The target is a transcriptional regulator of the PadR family from the Terrabacteria group, and the sequence used here may be just one domain of the protein. The site combines helical surface with neighbouring loops, and the binder is a helical miniprotein of 72 residues.

Target sequence: MTTKILKLTPLTEATYYTLLALNEPLHGYGIIKKVEEMTSGRLILAAGTLYGVLTSLQKYQLIELDHEEEDNKKKKVYRITPLGRDLLDYELRRLEEMVANGKRGVSK

Starting binder: MSRRERRVEIARELIERLREVDPDDAQAAAKEFLDEQFPDDDEMRDAFLAFVQFYWDFEDPDEAFAYFARFL

The two are predicted to dock like this:
């Protein structure tokens, strides 16, 4: 994973959960529903936010177009790439460190 | 009429128009309508146009409206 990709961390929650949702192929509304489900209703992605996140993730090849639906080419289906999974693993390790340190500080 | 009630009415009208438009023409048709409705509010116009990008992902117009109304 290149230095340019690592500079995208820390990820926003919108970027993190969008990338995570795309472990399965999903279109835009599918991503919105999955993120809302994963966060128990806390995070509901606005369309503008999702559009920006998808554009950025595609730019860095962290996701890719899986297919376009045959009956509507506007309905694009995306999926995570191996590079996107590497970034998720890196970010997860960073978050685990923060949680471990936070538990020591809060328990005092 | 409150600003939210006006935005909700505009959203309903937009969705009605999108039902009759070829998906390939959707962004242009929406922009024309929204330029009239929000001549001085670029943020709101952009929010509506972003919603149009995902309109065809929804199973029906009621679901699309229910989603978008949460941000109005």
């Amino acid at each position: 994973m290149t230095t340019k990709i690592l500079k995208l961390t820390p990820l926003t929650e919108a970027t993190y959960y969008t990338l995570l949702a795309l472990n399965e192929p999903l279109h835009g509304y599918g991503i919105i529903k999955k993120v809302e489900e994963m966060t128990s209703g806390r995070l509901i992605l606005a369309a503008g936010t999702l559009y920006g996140v998808l554009t950025s993730l595609q730019k860095y090849q962290l996701i890719e177009l899986d297919h376009e639906e045959e009956d509507n080419k506007k309905k694009k289906v995306y999926r995570i790439t191996p590079l996107g999974r590497d970034l998720l693993d890196y970010e997860l390790r960073r978050l685990e460190e923060m949680v471990a340190n936070g538990k020591r500080g809060v328990s005092k | 009429m409150s600003r939210r009630e006006r935005r909700v009415e505009i959203a309903r009208e937009l969705i009605e128009r999108l039902r009759e438009v070829d998906p390939d023409d959707a962004q242009a048709a929406a922009k024309e309508f929204l330029d009239e409705q929000f001549p001085d509010d670029d943020e709101m116009r952009d929010a509506f146009l972003a919603f149009v990008q995902f309109y065809w992902d929804f199973e029906d117009p009621d679901e699309a409206f229910a989603y978008f109304a949460r941000f109005l």

On the target, the site takes in a stretch from His27 to Glu36, another from Ile44 to Leu54, and a lysine-rich loop around Asn72. The binder faces it mainly with its third and fourth helices and the loop between them. All structures and outcomes here are computed rather than measured, so any effect on binding is a prediction that may be mistaken. Each variant is compared with the parent sequence, meaning the best design up to that point.

What does Q53H do in the binder's third helix, where Gln53 rests against the target's Tyr51?

The variant ranks better and becomes the parent sequence. His53 touches the same tyrosine, and its flat ring may lie against the aromatic side chain more snugly than a flexible glutamine does.

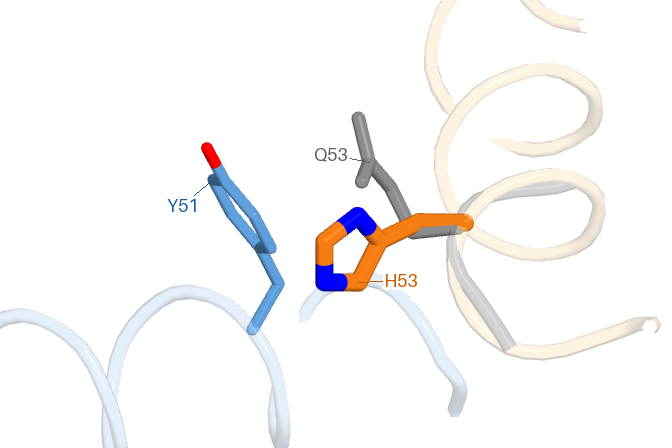
Q53H beside the target's Tyr51, with the old side chain in gray, the new one in orange and target residues in blue. Throughout, dashed lines are the polar contacts of just the one model drawn; the description keeps to bonds found in a majority of the models.

How does D60S fare, in a binder loop where Asp60 has no lasting contact with the target?

It ranks better, and Ser60 is carried forward. The serine also stays clear of the target, so contacts do not explain the gain. Removing a charge from this acidic loop may help the binder's own structure.

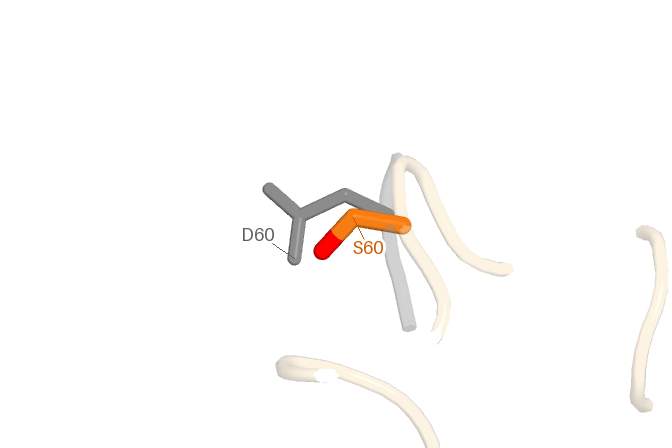
D60S, with no target residue near enough to draw.

What comes of R7N, given that Arg7 in the binder's first helix lies away from the interface?

The ranking is about the same, and the parent sequence stays. Asn7 is likewise out of contact, which suggests that recognition depends little on this charge.

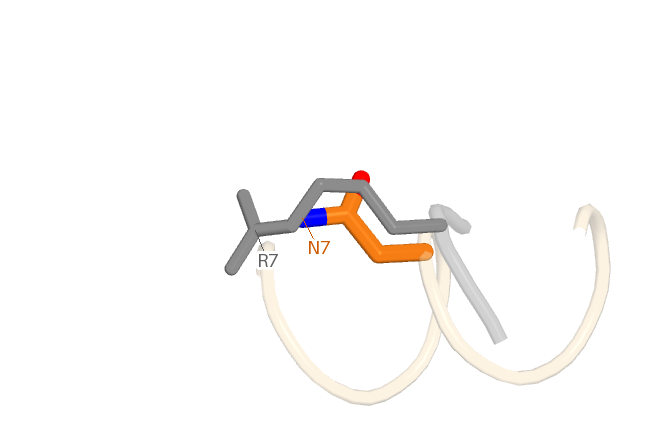
R7N, with no target residue within drawing range.

What happens with A50I, where Ala50 in the binder's third helix meets the target's Ala47?

This variant ranks far worse, and the prediction cannot place it reliably on the target. Two alanines allow a very close approach, and a branched isoleucine probably holds the surfaces apart.

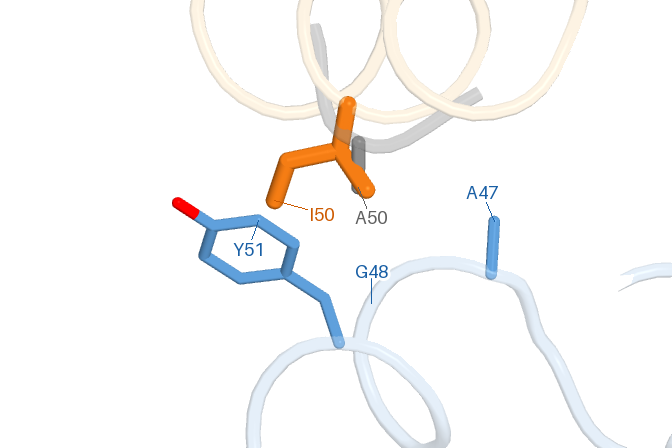
A50I with the target's Ala47, Gly48 and Tyr51.

How does the design respond to F58A, at a binder loop position where Phe58 leans on the target's Tyr29?

It ranks worse. Ala58 still reaches Tyr29, which the binder's Phe54 and Tyr67 now touch too, and the binder's Trp56 meets the target's Lys74. However, the binder's Glu63 loses both its hydrogen bond and its packing with Tyr29, and Tyr67 loses its hydrogen bond to the target's Leu45 backbone. The phenylalanine ring seems to keep this part of the interface in register.

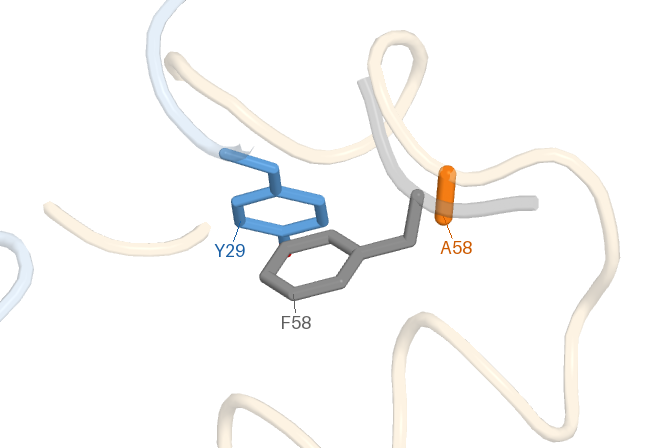
F58A next to the target's Tyr29.

What about D57W? Asp57, in the binder's third helix, touches the target's His27 and Tyr29 and hydrogen bonds to the backbone of Gly28 and Tyr29.

The variant ranks far worse, with no dependable bound arrangement. A short side chain carrying oxygen is well suited to receiving hydrogen bonds from exposed backbone NH groups. Tryptophan cannot take that role and is probably too large for the space.

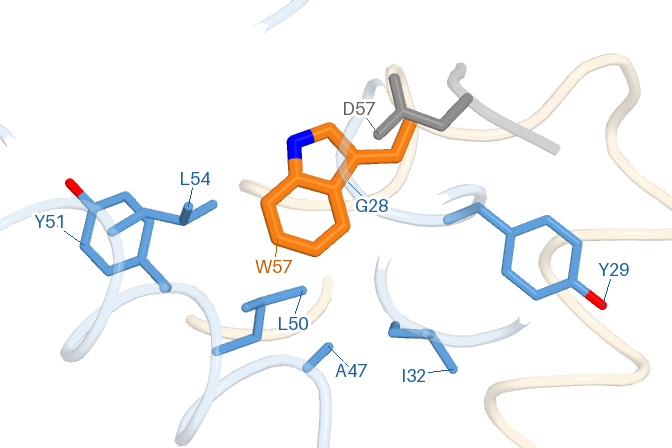
D57W with the target's Gly28, Tyr29, Ile32, Ala47, Leu50, Tyr51 and Leu54.

Where does F51M leave the design, when Phe51 in the binder's third helix only grazes the target's Ala47?

It ranks far worse. Met51 grazes Ala47 too, and the only addition is a contact between the binder's Trp56 and the target's Lys74, so the interface offers little explanation. The phenylalanine may brace the binder's own helices in a way that flexible methionine cannot.

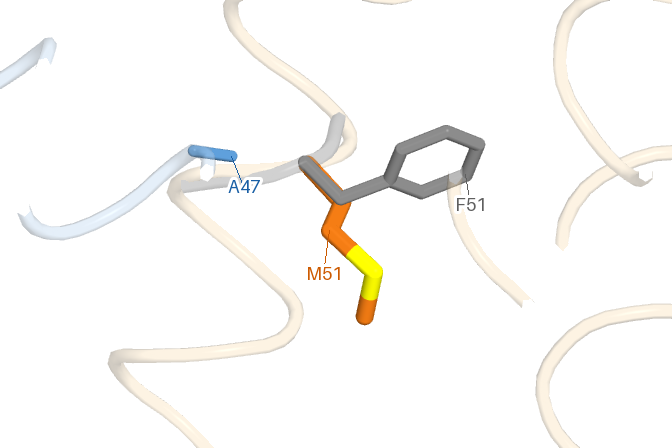
F51M near the target's Ala47.

What follows from M44L, in the same binder helix, where Met44 has no regular partner on the target?

The two sequences rank about equally, and the replacement is not kept. Leu44 also stays off the target, and one medium-sized hydrophobic side chain apparently serves as well as the other.

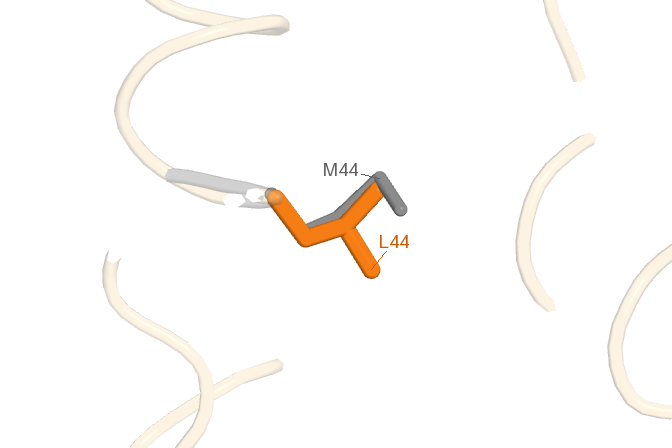
M44L, with no target residue close enough to appear.

How does F54V turn out, where the binder's Phe54 nestles among the target's Gly28, Ala47, Leu50, Tyr51 and Leu54?

It ranks far worse than the parent sequence. Val54 merely brushes Ala47. Valine is hydrophobic but short, so it probably leaves empty the nonpolar pocket that the ring fills.

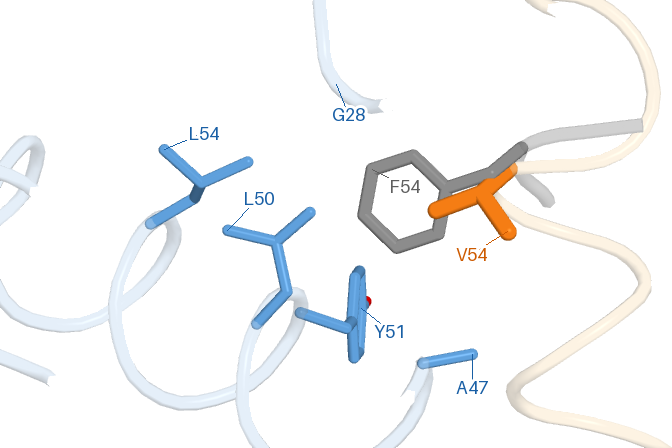
F54V among the target's Gly28, Ala47, Leu50, Tyr51 and Leu54.

What is the effect of E63V in the binder's fourth helix, where Glu63 lies against the target's Tyr29 and hydrogen bonds to it?

The variant ranks better and takes over as the parent sequence. Val63 keeps the packing without the hydrogen bond. The binder's Glu59 gains a salt bridge to the target's Lys33, while Asp57 gives up its bond to the Tyr29 backbone. A nonpolar neighbour may suit the tyrosine ring better than a carboxylate, and the new salt bridge may contribute as well.

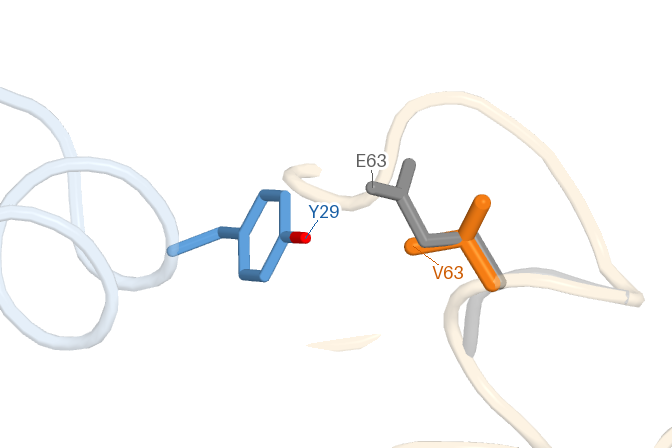
E63V beside the target's Tyr29.

What does A50I do in this new parent sequence, where the binder's Ala50 still faces the target's Ala47?

Again it ranks far worse. This time the complex can be modelled: Ile50 touches the target's Ala47, Gly48 and Tyr51, and the binder's Tyr67 adds packing against Ala47. The extra contacts probably reflect crowding rather than a closer fit.

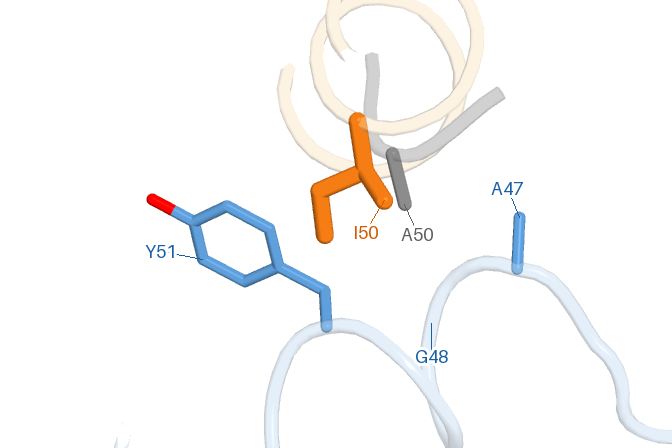
A50I in the Val63 background, with the target's Ala47, Gly48 and Tyr51.

How does F54H compare, at the spot where the binder's Phe54 fills the pocket lined by the target's Gly28, Ala47, Leu50, Tyr51 and Leu54?

The variant ranks far worse, and its position on the target is uncertain. Histidine keeps a ring, but a smaller, polar one that is costly to bury among leucines. Together with the valine result, this suggests that the pocket needs both bulk and hydrophobicity.

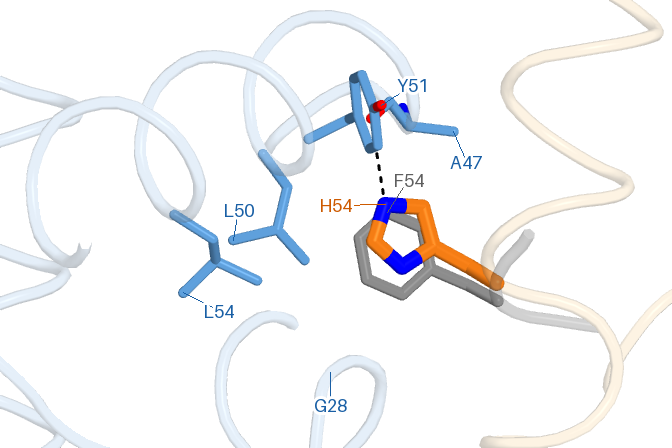
F54H with the target's Gly28, Ala47, Leu50, Tyr51 and Leu54.

And D57F? The binder's Asp57 now touches the target's His27 and Tyr29 and hydrogen bonds to the Gly28 backbone.

This ranks far worse, and no trustworthy complex emerges. Like tryptophan, phenylalanine brings bulk and nothing to accept the backbone hydrogen bond, and either shortcoming could be responsible.

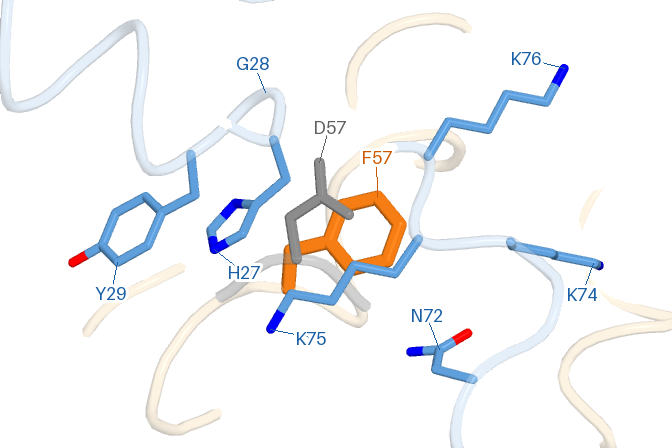
D57F with the target's His27, Gly28, Tyr29, Asn72, Lys74, Lys75 and Lys76.

What becomes of A50L, at the contact between the binder's Ala50 and the target's Ala47?

Leucine ranks far worse. It reaches the target's Ala47, Gly48 and Tyr51, and the binder's Asp57 regains its hydrogen bond to the Tyr29 backbone. Since leucine and isoleucine branch differently and both fare poorly, size is the likelier problem.

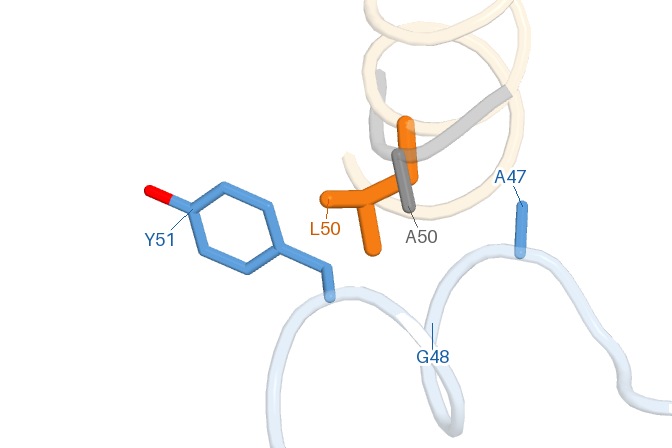
A50L against the target's Ala47, Gly48 and Tyr51.

How does W56H play out, with Trp56 in the binder's third helix lying against the target's Lys73 in the parent sequence?

The ranking hardly moves, so Trp56 stays. His56 only skims the target's Lys75, and the backbone of the binder's Asp57 gains a hydrogen bond to that lysine. The lysine-rich loop seems adaptable enough to trade one contact for another.

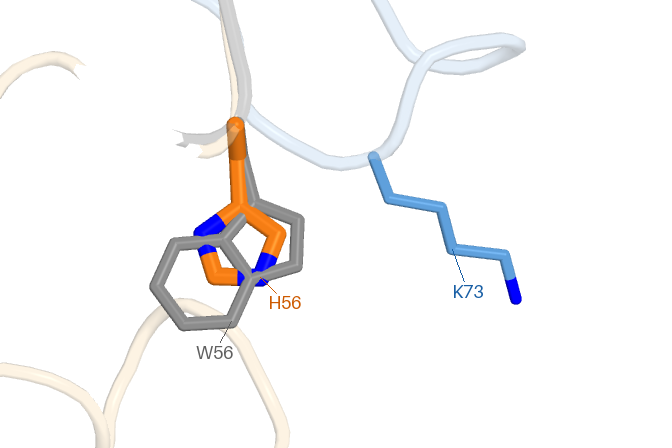
W56H near the target's Lys73.

What does Y67W bring to the binder's fourth helix, where Tyr67 touches the target's Ile32 and hydrogen bonds to the backbone of Leu45 and Ala47?

It ranks worse. Trp67 contacts the target's Ile32, Ala46 and Ala47 and keeps the bond to Leu45, but the bond to Ala47 is gone, and the binder's Asp57 slips off the target's His27. A tyrosine hydroxyl can both donate and accept hydrogen bonds, whereas the tryptophan NH only donates, which may account for the loss.

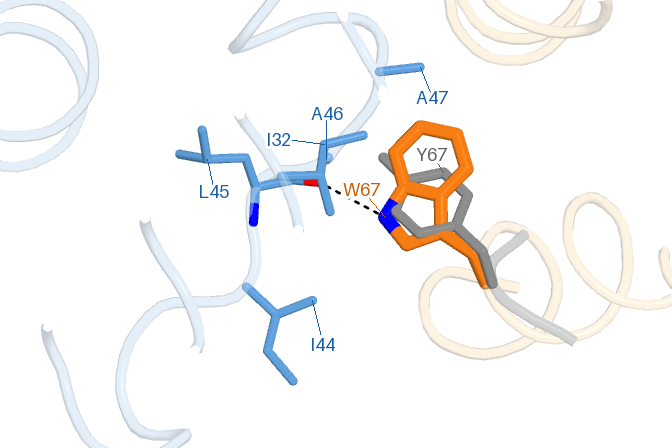
Y67W with the target's Ile32, Ile44, Leu45, Ala46 and Ala47.

What results from D57N, where the binder's Asp57 sits against the target's His27 and Tyr29 and bonds to the Gly28 backbone?

The variant ranks about level with the parent sequence and is not adopted. Asn57 preserves those contacts, touches the target's Lys75 and hydrogen bonds to the Lys74 backbone. The binder's Pro23 and Trp56 also meet Lys74, with Pro23 adding a hydrogen bond through its backbone. Set beside the two aromatic replacements, this suggests that a compact hydrogen bond acceptor matters more here than negative charge.

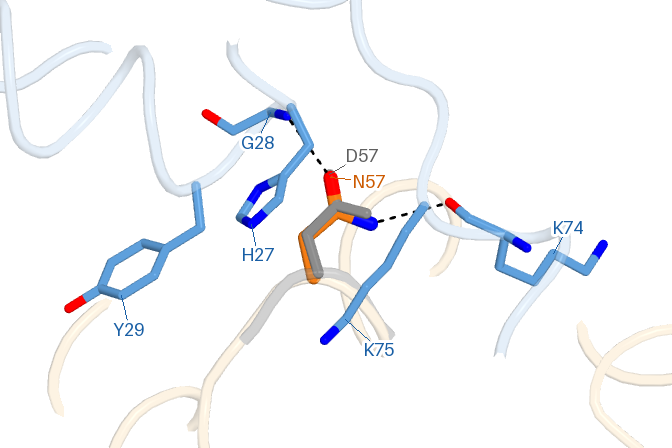
D57N with the target's His27, Gly28, Tyr29, Lys74 and Lys75.

How does F58L do, in place of the binder's Phe58 against the target's Tyr29?

It ranks far worse, and the prediction settles on no reliable docking. Leucine is closer in size to phenylalanine than alanine is, yet neither stands in for it. The flat aromatic shape is probably what counts, whether for meeting Tyr29 or for supporting the binder's loop.

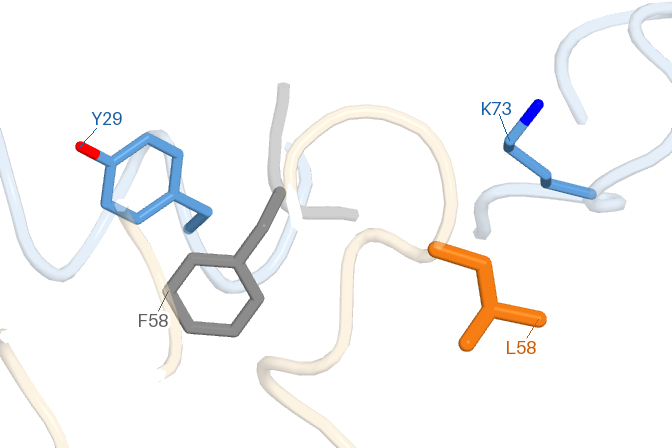
F58L laid onto the earlier design's pose, with the target's Tyr29 and Lys73.

What does R70K change in the binder's fourth helix, where Arg70 forms a salt bridge with the target's Glu36 and rests on Ile44?

It ranks about the same, and the parent sequence is retained. Lys70 makes only glancing contact with both residues. A firm salt bridge apparently adds little here, though the positive charge shared by both side chains could still matter.

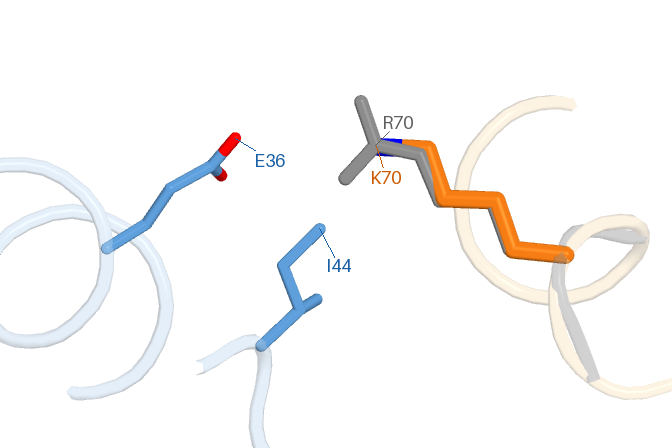
R70K with the target's Glu36 and Ile44.

The best design overall carries Q53H, D60S and E63V. It ranks far better than the starting binder, and its interface is predicted with confidence.

Final binder: MSRRERRVEIARELIERLREVDPDDAQAAAKEFLDEQFPDDDEMRDAFLAFVHFYWDFESPDVAFAYFARFL

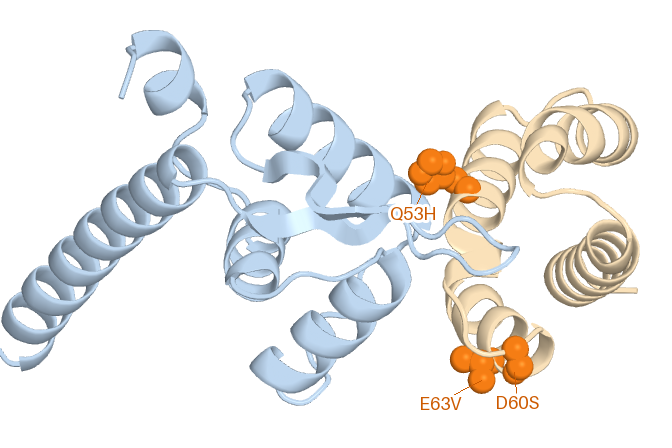
The whole final complex, with the target in pale blue, the binder in pale orange and the side chains that differ from the start as orange spheres.

For this target, the predictions favor a large hydrophobic ring at binder position 54, filling the pocket formed by the target's Gly28, Ala47, Leu50, Tyr51 and Leu54. Beside it, they favor a small alanine at 50 and histidine over glutamine at 53. Around the target's Gly28 and Tyr29, the preferred binder residues are aspartate or asparagine at 57, phenylalanine at 58 and valine at 63, with Glu59 reaching the target's Lys33. The binder's Tyr67 supplies hydrogen bonds to the backbone of the target's Leu45 and Ala47, and its Phe71, which no variant tests, covers the target's Ile44, Leu45 and Ala46.

Phenylalanine at binder position 51 and serine at 60 are also favored despite little or no target contact, while positions 7, 44, 56 and 70 tolerate the replacements tried. The predictions argue against bulk at 50, aromatic side chains at 57, a short or polar residue at 54, tryptophan at 67 and removal of the ring at 51 or 58, even when such a change adds contacts.